# Mutational analysis of a minibinder against a YolD-like protein

The target is a YolD-like protein from Gracilibacillus, and the sequence used here may represent just one domain of it.

Target sequence: MHNDRGSIKWASLMLPEHVKILRDMWQEDETEAKKEIDEQQLEENAQILAESFFLKKKVAITYYNQNHYKTDHVAIIRIDRYNQTIRVENADLERITIPLENIWTVES

The binder is a helical minibinder of 68 residues.

Starting binder sequence: QEEEEEREFLLDEIIEAAEILIIFAERLAKRGNKERARRLARLIARFAGDNPEIAEEYTREIEEIINQ

The target's site runs along a helix that presents acidic Glu39 and Glu43, nonpolar Leu42, Ala46, Leu49 and Ala50, and aromatic Phe53 and Phe54. Beside it lie Lys56, Ile79, Arg81, Gln84 and Leu100. The binder meets this surface mainly with its first two helices.

All structures and outcomes below are computed predictions, with no binding measured. Each design is made from, and compared with, the running best, which is initially the starting sequence.

## 1. Glu13Leu/Ile23Val/Leu28Lys/Arg31Lys

If we introduce Glu13Leu/Ile23Val/Leu28Lys/Arg31Lys, the prediction is far looser binding. Originally, Glu13 forms a salt bridge with target Lys56, Ile23 and Leu28 lie against target Leu100 and Leu42 respectively, and Arg31 hydrogen-bonds to the backbone of target Ile37. The mutant cannot be placed reliably on the target. Weakened nonpolar packing may contribute, but no single mutation can be blamed.

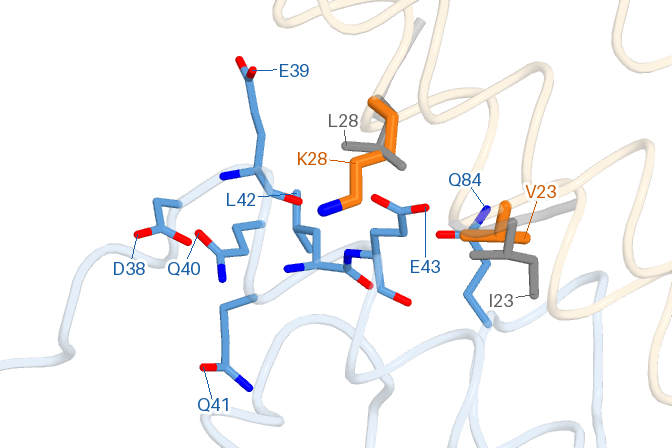
Ile23Val and Leu28Lys, overlaid on the earlier pose near target Glu39, Leu42, Glu43 and Gln84, with old side chains in gray, new ones in orange and target residues in blue. In every panel, a dashed line is a polar contact in that particular model; the text follows the consensus of the predictions, so the two can differ.

## 2. Phe9Tyr/Ile23Arg/Arg27His/Arg36His

With Phe9Tyr/Ile23Arg/Arg27His/Arg36His, the binder is expected to bind far less tightly. Again, no dependable bound arrangement emerges. Arg23 would put a positive charge beside target Arg81, while the shorter, mostly neutral histidines might not reproduce Arg27's hydrogen bond to target Gln84 or Arg36's salt bridge with target Glu43. These possibilities cannot be separated here.

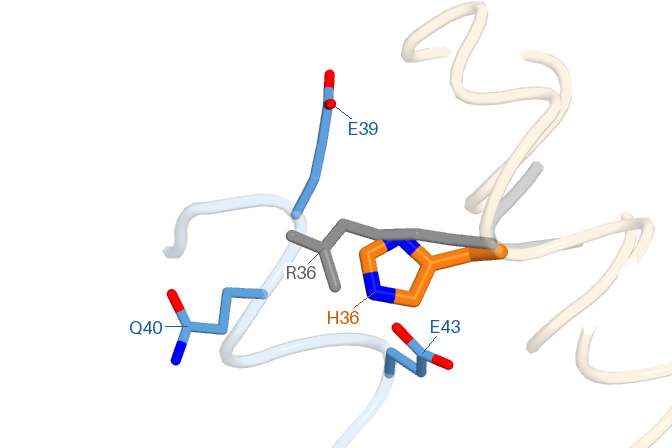
Arg36His, overlaid on the earlier pose beside target Glu39, Gln40 and Glu43.

## 3. Phe24Tyr

The predicted verdict on Phe24Tyr is steady binding. Phe24, in the first helix, rests on target Leu42, Ala46, Leu49 and Leu100. Tyrosine keeps these contacts and also reaches target Asn45. The patch apparently accepts either ring, with no clear benefit from the hydroxyl, and the starting sequence remains the running best.

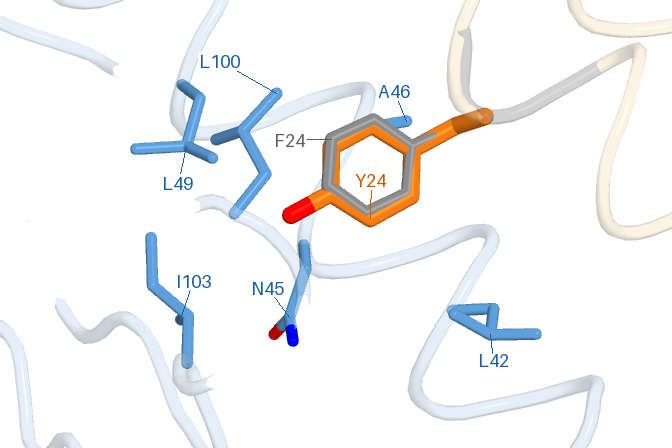
Phe24Tyr among target Leu42, Asn45, Ala46, Leu49 and Leu100.

## 4. Leu43Ile

Swapping in Leu43Ile should leave an equally good binder. Both isomers touch target Gln47 from the second helix, and binder Ile14 newly meets target Phe54. A nonpolar contact with a polar side chain probably demands little precision of shape. The mutation is not retained.

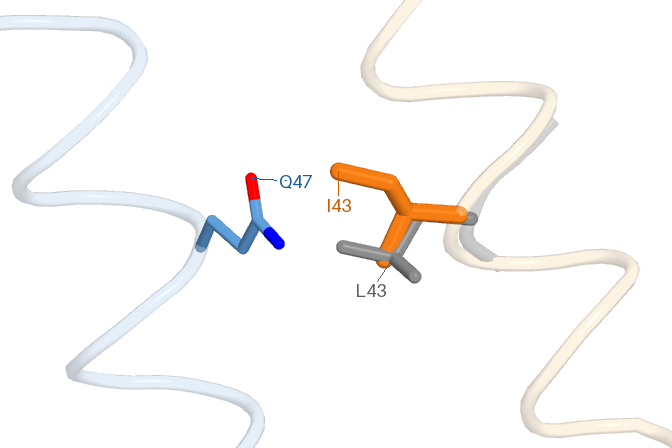
Leu43Ile next to target Gln47.

## 5. Arg39Phe

If we introduce Arg39Phe, we expect binding to hold steady. The salt bridge to target Glu43 gives way to simple contact with the ring, and binder Phe9 leaves target Phe54. The bridge may be dispensable because binder Arg36 pairs with the same glutamate. The running best is unchanged.

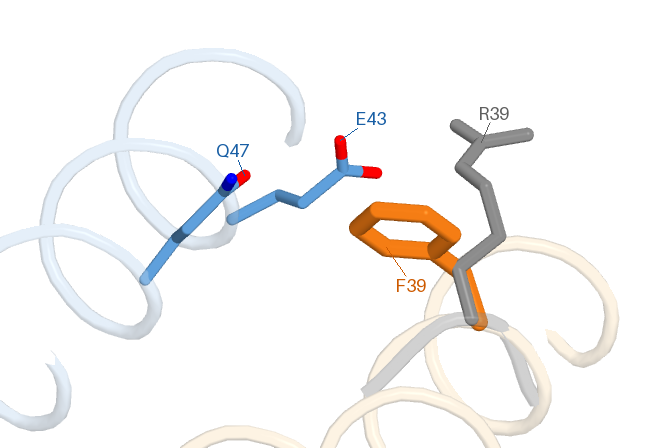
Arg39Phe near target Glu43 and Gln47.

## 6. Phe47Ile

With Phe47Ile, the binder is expected to bind about as tightly. Phe47, in the second helix, covers target Ala50, Glu51 and Phe54, whereas isoleucine reaches only Phe54. Binder residues 10, 13 and 14 now meet that ring as Phe9 leaves it, which may compensate for the smaller side chain. Phe47 stays.

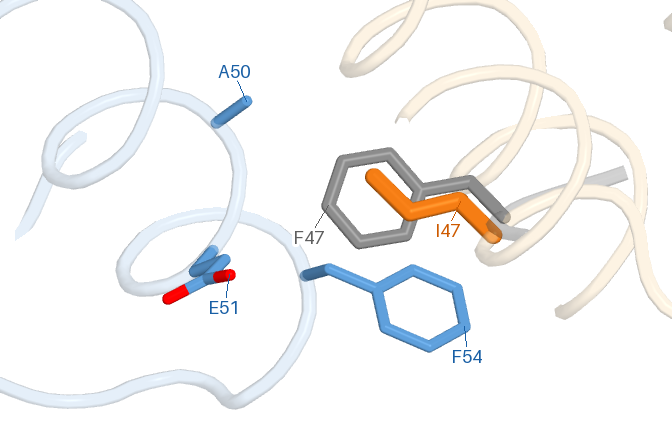
Phe47Ile facing target Ala50, Glu51 and Phe54.

## 7. Glu13Ser/Glu16Gln/Glu19Asp/Phe24Tyr

For Glu13Ser/Glu16Gln/Glu19Asp/Phe24Tyr, the predicted verdict is improved binding. Ser13 gives up the salt bridge with target Lys56 and settles against target Phe54, as do binder Leu10 and Ile14. Gln16 keeps its contacts with target Phe53 and Ile79 and adds a hydrogen bond to the Ile79 backbone, something an amide can donate but a carboxylate cannot. Asp19 forms a salt bridge with target Arg81, which Glu19 only touched.

Tyr24 again reaches target Asn45. Since it was neutral alone, the gain probably involves the other mutations, though their shares are unknown. All four are carried forward in the new running best.

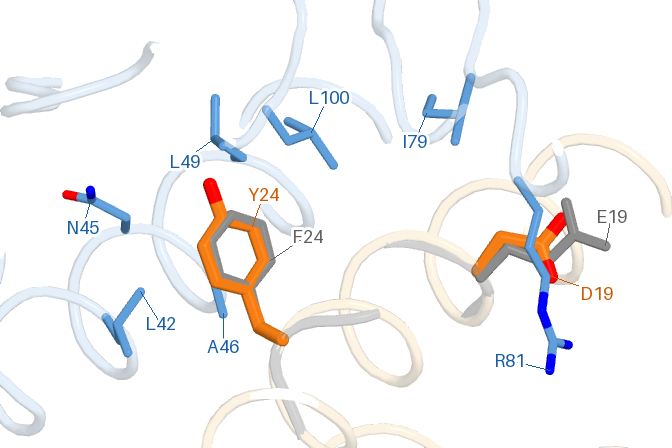
Phe24Tyr and Glu19Asp with target Leu42, Asn45, Leu49, Ile79 and Arg81.

## 8. Ile22Val

Swapping in Ile22Val is predicted to make a stronger binder. Isoleucine and valine both lean against target Arg81 from the first helix, so the contacts do not explain the gain. The smaller side chain may simply fit better beside the arginine. This design becomes the running best.

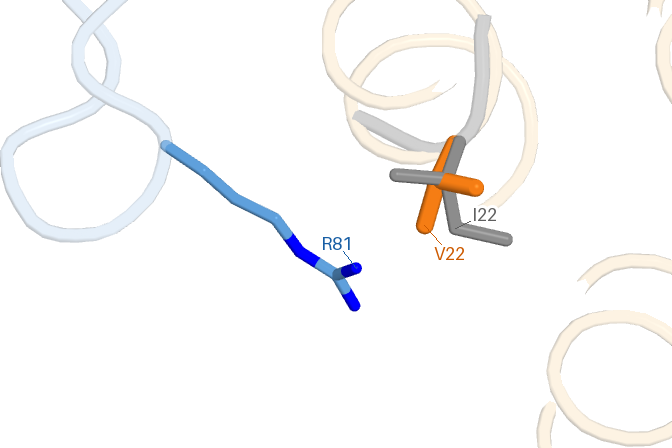
Ile22Val beside target Arg81.

## 9. Arg31Ala

If we introduce Arg31Ala, the model shows steady binding. At the end of the first helix, alanine still touches target Glu39 but loses the contact with target Leu42 and the hydrogen bond to the target's Ile37 backbone. Binder Arg27 also releases target Gln84 and Leu100. These peripheral interactions seem to add little, perhaps because water competes for the polar groups. The mutation is not carried forward.

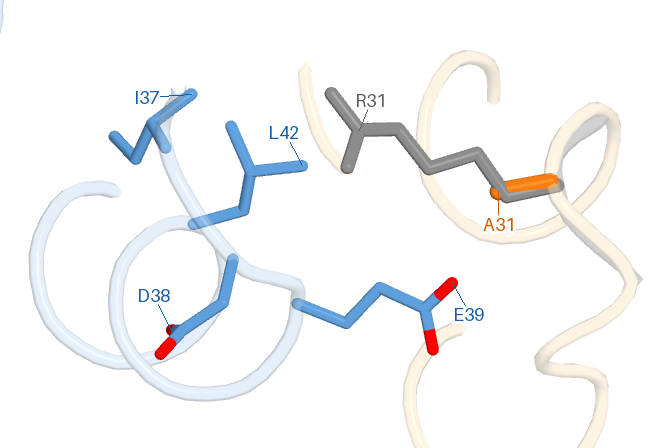
Arg31Ala near target Ile37, Glu39 and Leu42.

## 10. Ile23Glu

With Ile23Glu, the binder is expected to bind far less tightly. Ile23 sits against target Arg81, Gln84 and Leu100, and glutamate leaves no credible model of the complex. Although the nearby arginine might seem to invite an acid, the position probably needs a nonpolar side chain to cover Leu100. Designs 1 and 2 also replaced this isoleucine and fared similarly.

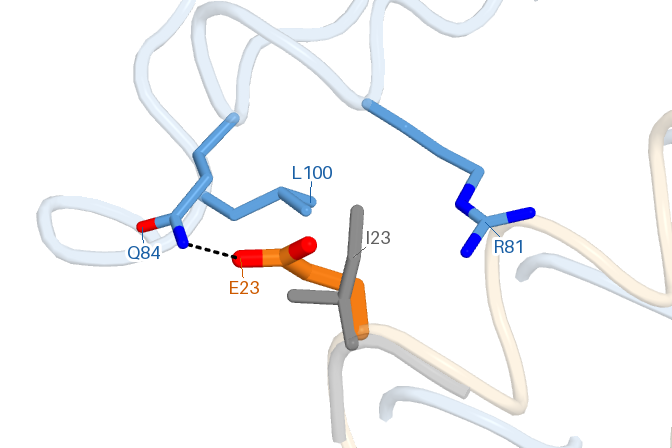
Ile23Glu with target Arg81, Gln84 and Leu100.

## 11. Ile20Gln

The predicted verdict on Ile20Gln is much worse binding. Ile20 lies at the center of the interface against target Leu49, Ala50 and Ile79, and the mutant has no well-defined binding mode. Burying an amide here would likely strip it of water without supplying hydrogen-bond partners.

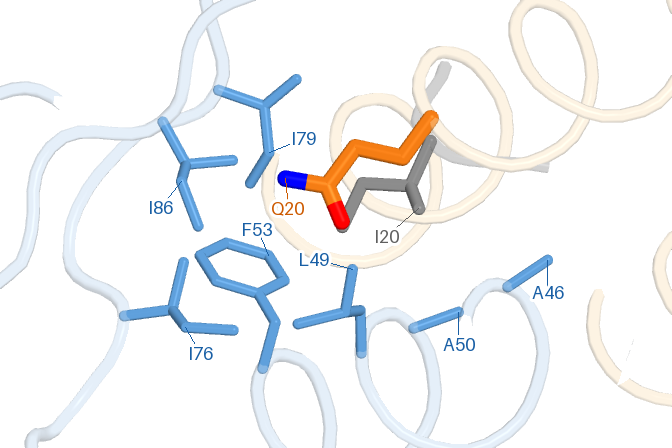
Ile20Gln, overlaid on the earlier pose among target Leu49, Ala50, Phe53 and Ile79.

## 12. Phe9Glu/Ile14Leu/Ile15Arg/Asn33Ala

Swapping in Phe9Glu/Ile14Leu/Ile15Arg/Asn33Ala should give a binder of much the same strength. Glu9 loses Phe9's contact with target Lys56, Leu14 only grazes target Phe54, and position 15 has no lasting target contact before or after. In the binder's loop, Ala33 stays beside target Glu39 without asparagine's hydrogen bond. These outlying positions appear tolerant, although effects could cancel. The running best stands.

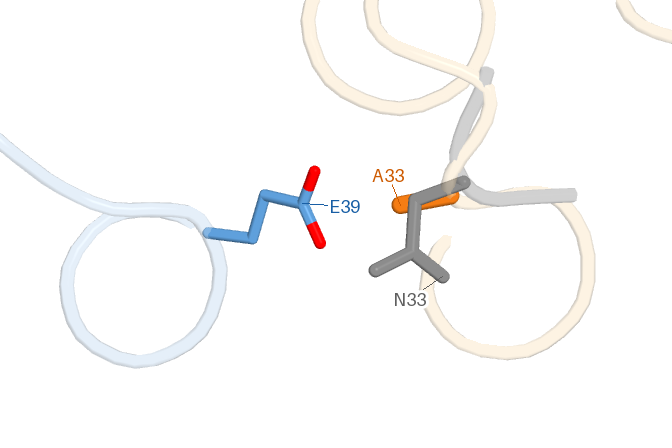
Asn33Ala next to target Glu39.

## 13. Asp19Ala/Ile20Met/Ile23Leu/Phe47Gln

If we introduce Asp19Ala/Ile20Met/Ile23Leu/Phe47Gln, we predict looser binding. Ala19 cannot form the salt bridge with target Arg81, Met20 loses target Ala50, and Gln47 hardly reaches the surface that Phe47 covered. Leu23 keeps isoleucine's partners. The complex persists with nonpolar residues at 20 and 23, consistent with a need for that chemistry, but the decline cannot be assigned to one mutation.

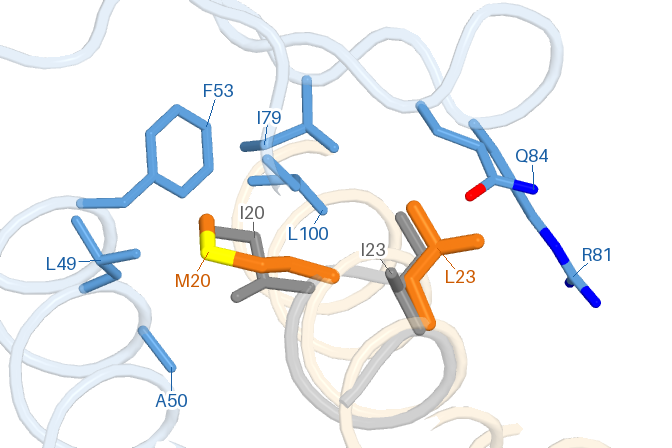
Ile20Met and Ile23Leu against target Leu49, Ala50, Ile79, Arg81 and Leu100.

## 14. Ile14Tyr

With Ile14Tyr, the binder is expected to bind less tightly. Tyrosine only brushes target Phe54, and binder Ala17 shifts from that ring to target Ala50. A new hydrogen bond from binder Ser13 to target Lys56 does not compensate. Leu14 also made little contact, without an evident penalty, so tyrosine's bulk disturbing its neighbors is the likelier cause.

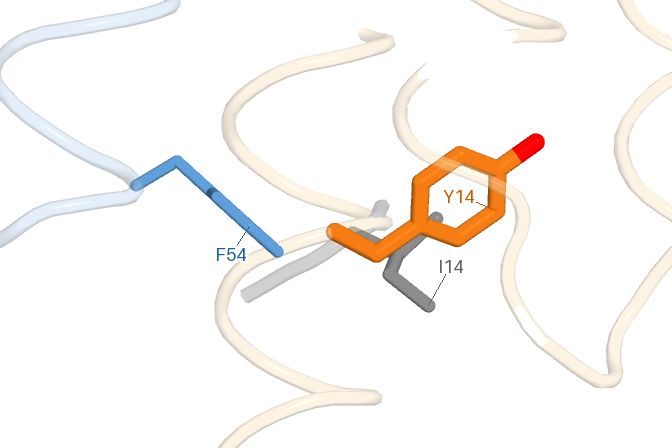
Ile14Tyr beside target Phe54.

## 15. Ala17Ser/Val22Ile/Arg36Tyr/Phe47Tyr

For Ala17Ser/Val22Ile/Arg36Tyr/Phe47Tyr, the computed verdict is worse binding. Ser17 and Tyr47 gain hydrogen bonds to the target backbone at Ala50 and Glu51, respectively. However, binder residues 14 and 17 lose target Phe54, Tyr36 lacks the salt bridge with target Glu43, and Ile22 reverses the favorable mutation of design 8. The new hydrogen bonds evidently do not outweigh the combined costs.

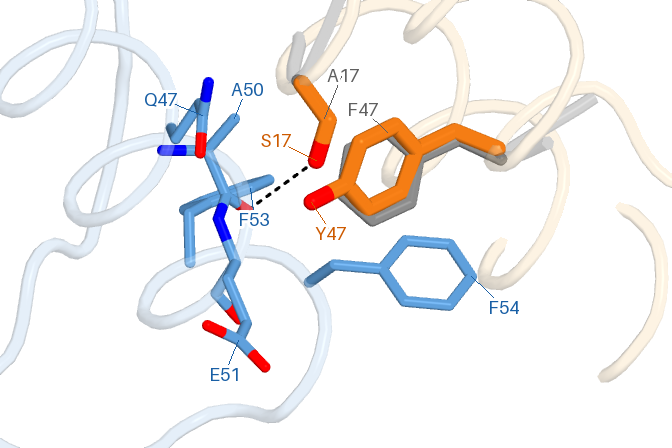
Phe47Tyr and Ala17Ser near target Ala50, Glu51 and Phe54.

## 16. Asp19Gly/Tyr24Leu/Arg31Gln/Phe47Tyr

Swapping in Asp19Gly/Tyr24Leu/Arg31Gln/Phe47Tyr is predicted to leave a far weaker binder. Gly19 forfeits the salt bridge with target Arg81 and may destabilize the helix, while Leu24 falls short of target Asn45, Leu49 and Leu100. Gln31 makes only faint contact, and Tyr47 again bonds to the target's Glu51 backbone. Since Arg31Ala was tolerated, positions 19 and 24 are plausible causes, though neither is isolated.

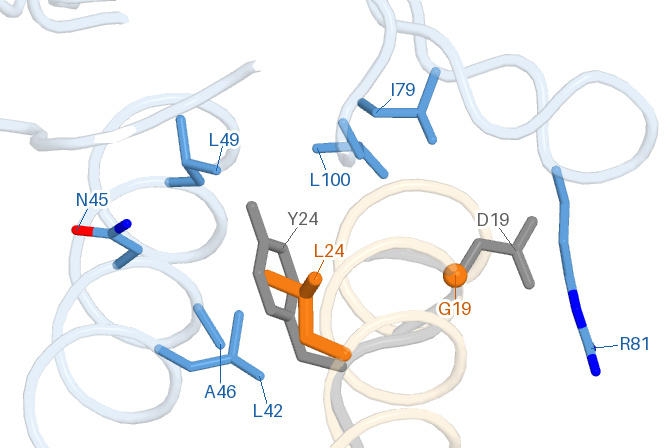
Tyr24Leu and Asp19Gly with target Leu42, Leu49, Arg81 and Leu100.

## 17. Gln16Tyr/Asp19Leu/Tyr24Thr/Arg36Ala

If we introduce Gln16Tyr/Asp19Leu/Tyr24Thr/Arg36Ala, looser binding is expected. Tyr16 loses the hydrogen bond to the target's Ile79 backbone, Leu19 touches target Ile79 and Arg81 without a salt bridge, and Ala36 no longer pairs with target Glu43. Thr24, like leucine, reaches only target Leu42 and Ala46. This again suggests that the patch suits a ring, although the other losses confound the comparison.

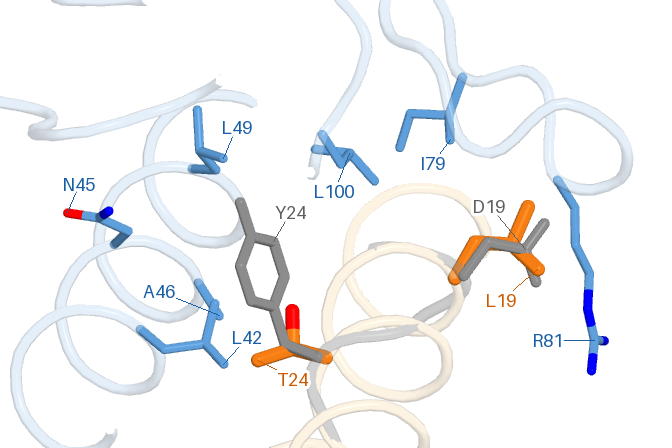
Tyr24Thr and Asp19Leu with target Leu42, Ala46, Ile79 and Arg81.

## What the target asks of a binder

The best design overall is design 8, carrying Glu13Ser/Glu16Gln/Glu19Asp/Ile22Val/Phe24Tyr. Its interface is modelled with confidence, and it is predicted to bind better than the starting sequence.

Final binder sequence: QEEEEEREFLLDSIIQAADILVIYAERLAKRGNKERARRLARLIARFAGDNPEIAEEYTREIEEIINQ

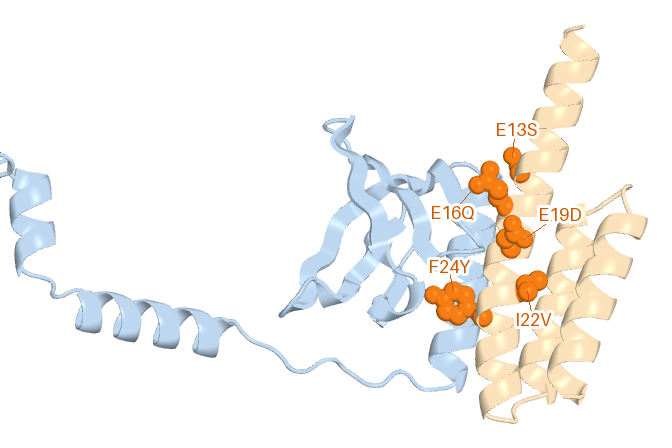
The final complex, with the target in pale blue, the binder in pale orange and side chains that differ from the start as orange spheres.

The predictions favor a nonpolar core on the binder's first helix. The clearest requirements are at positions 20 and 23, where isoleucines cover target Leu49, Ala50, Ile79 and Leu100. With less direct evidence, they favor an aromatic ring at 24, and Phe or Ile at 47 against target Phe54.

Around this core, they favor valine at 22 and, as a group, serine at 13, glutamine at 16 for the target's Ile79 backbone, and aspartate at 19 for target Arg81. Binder positions 9, 15, 31, 33, 39 and 43 appear more forgiving, and several of their polar contacts can be lost at little predicted cost.

The predictions argue most strongly against glutamine at 20 and glutamate at 23, and by inference other polar residues there. They also disfavor tyrosine at 14 and, more tentatively, shrinking the ring at 24 or removing the acid at 19.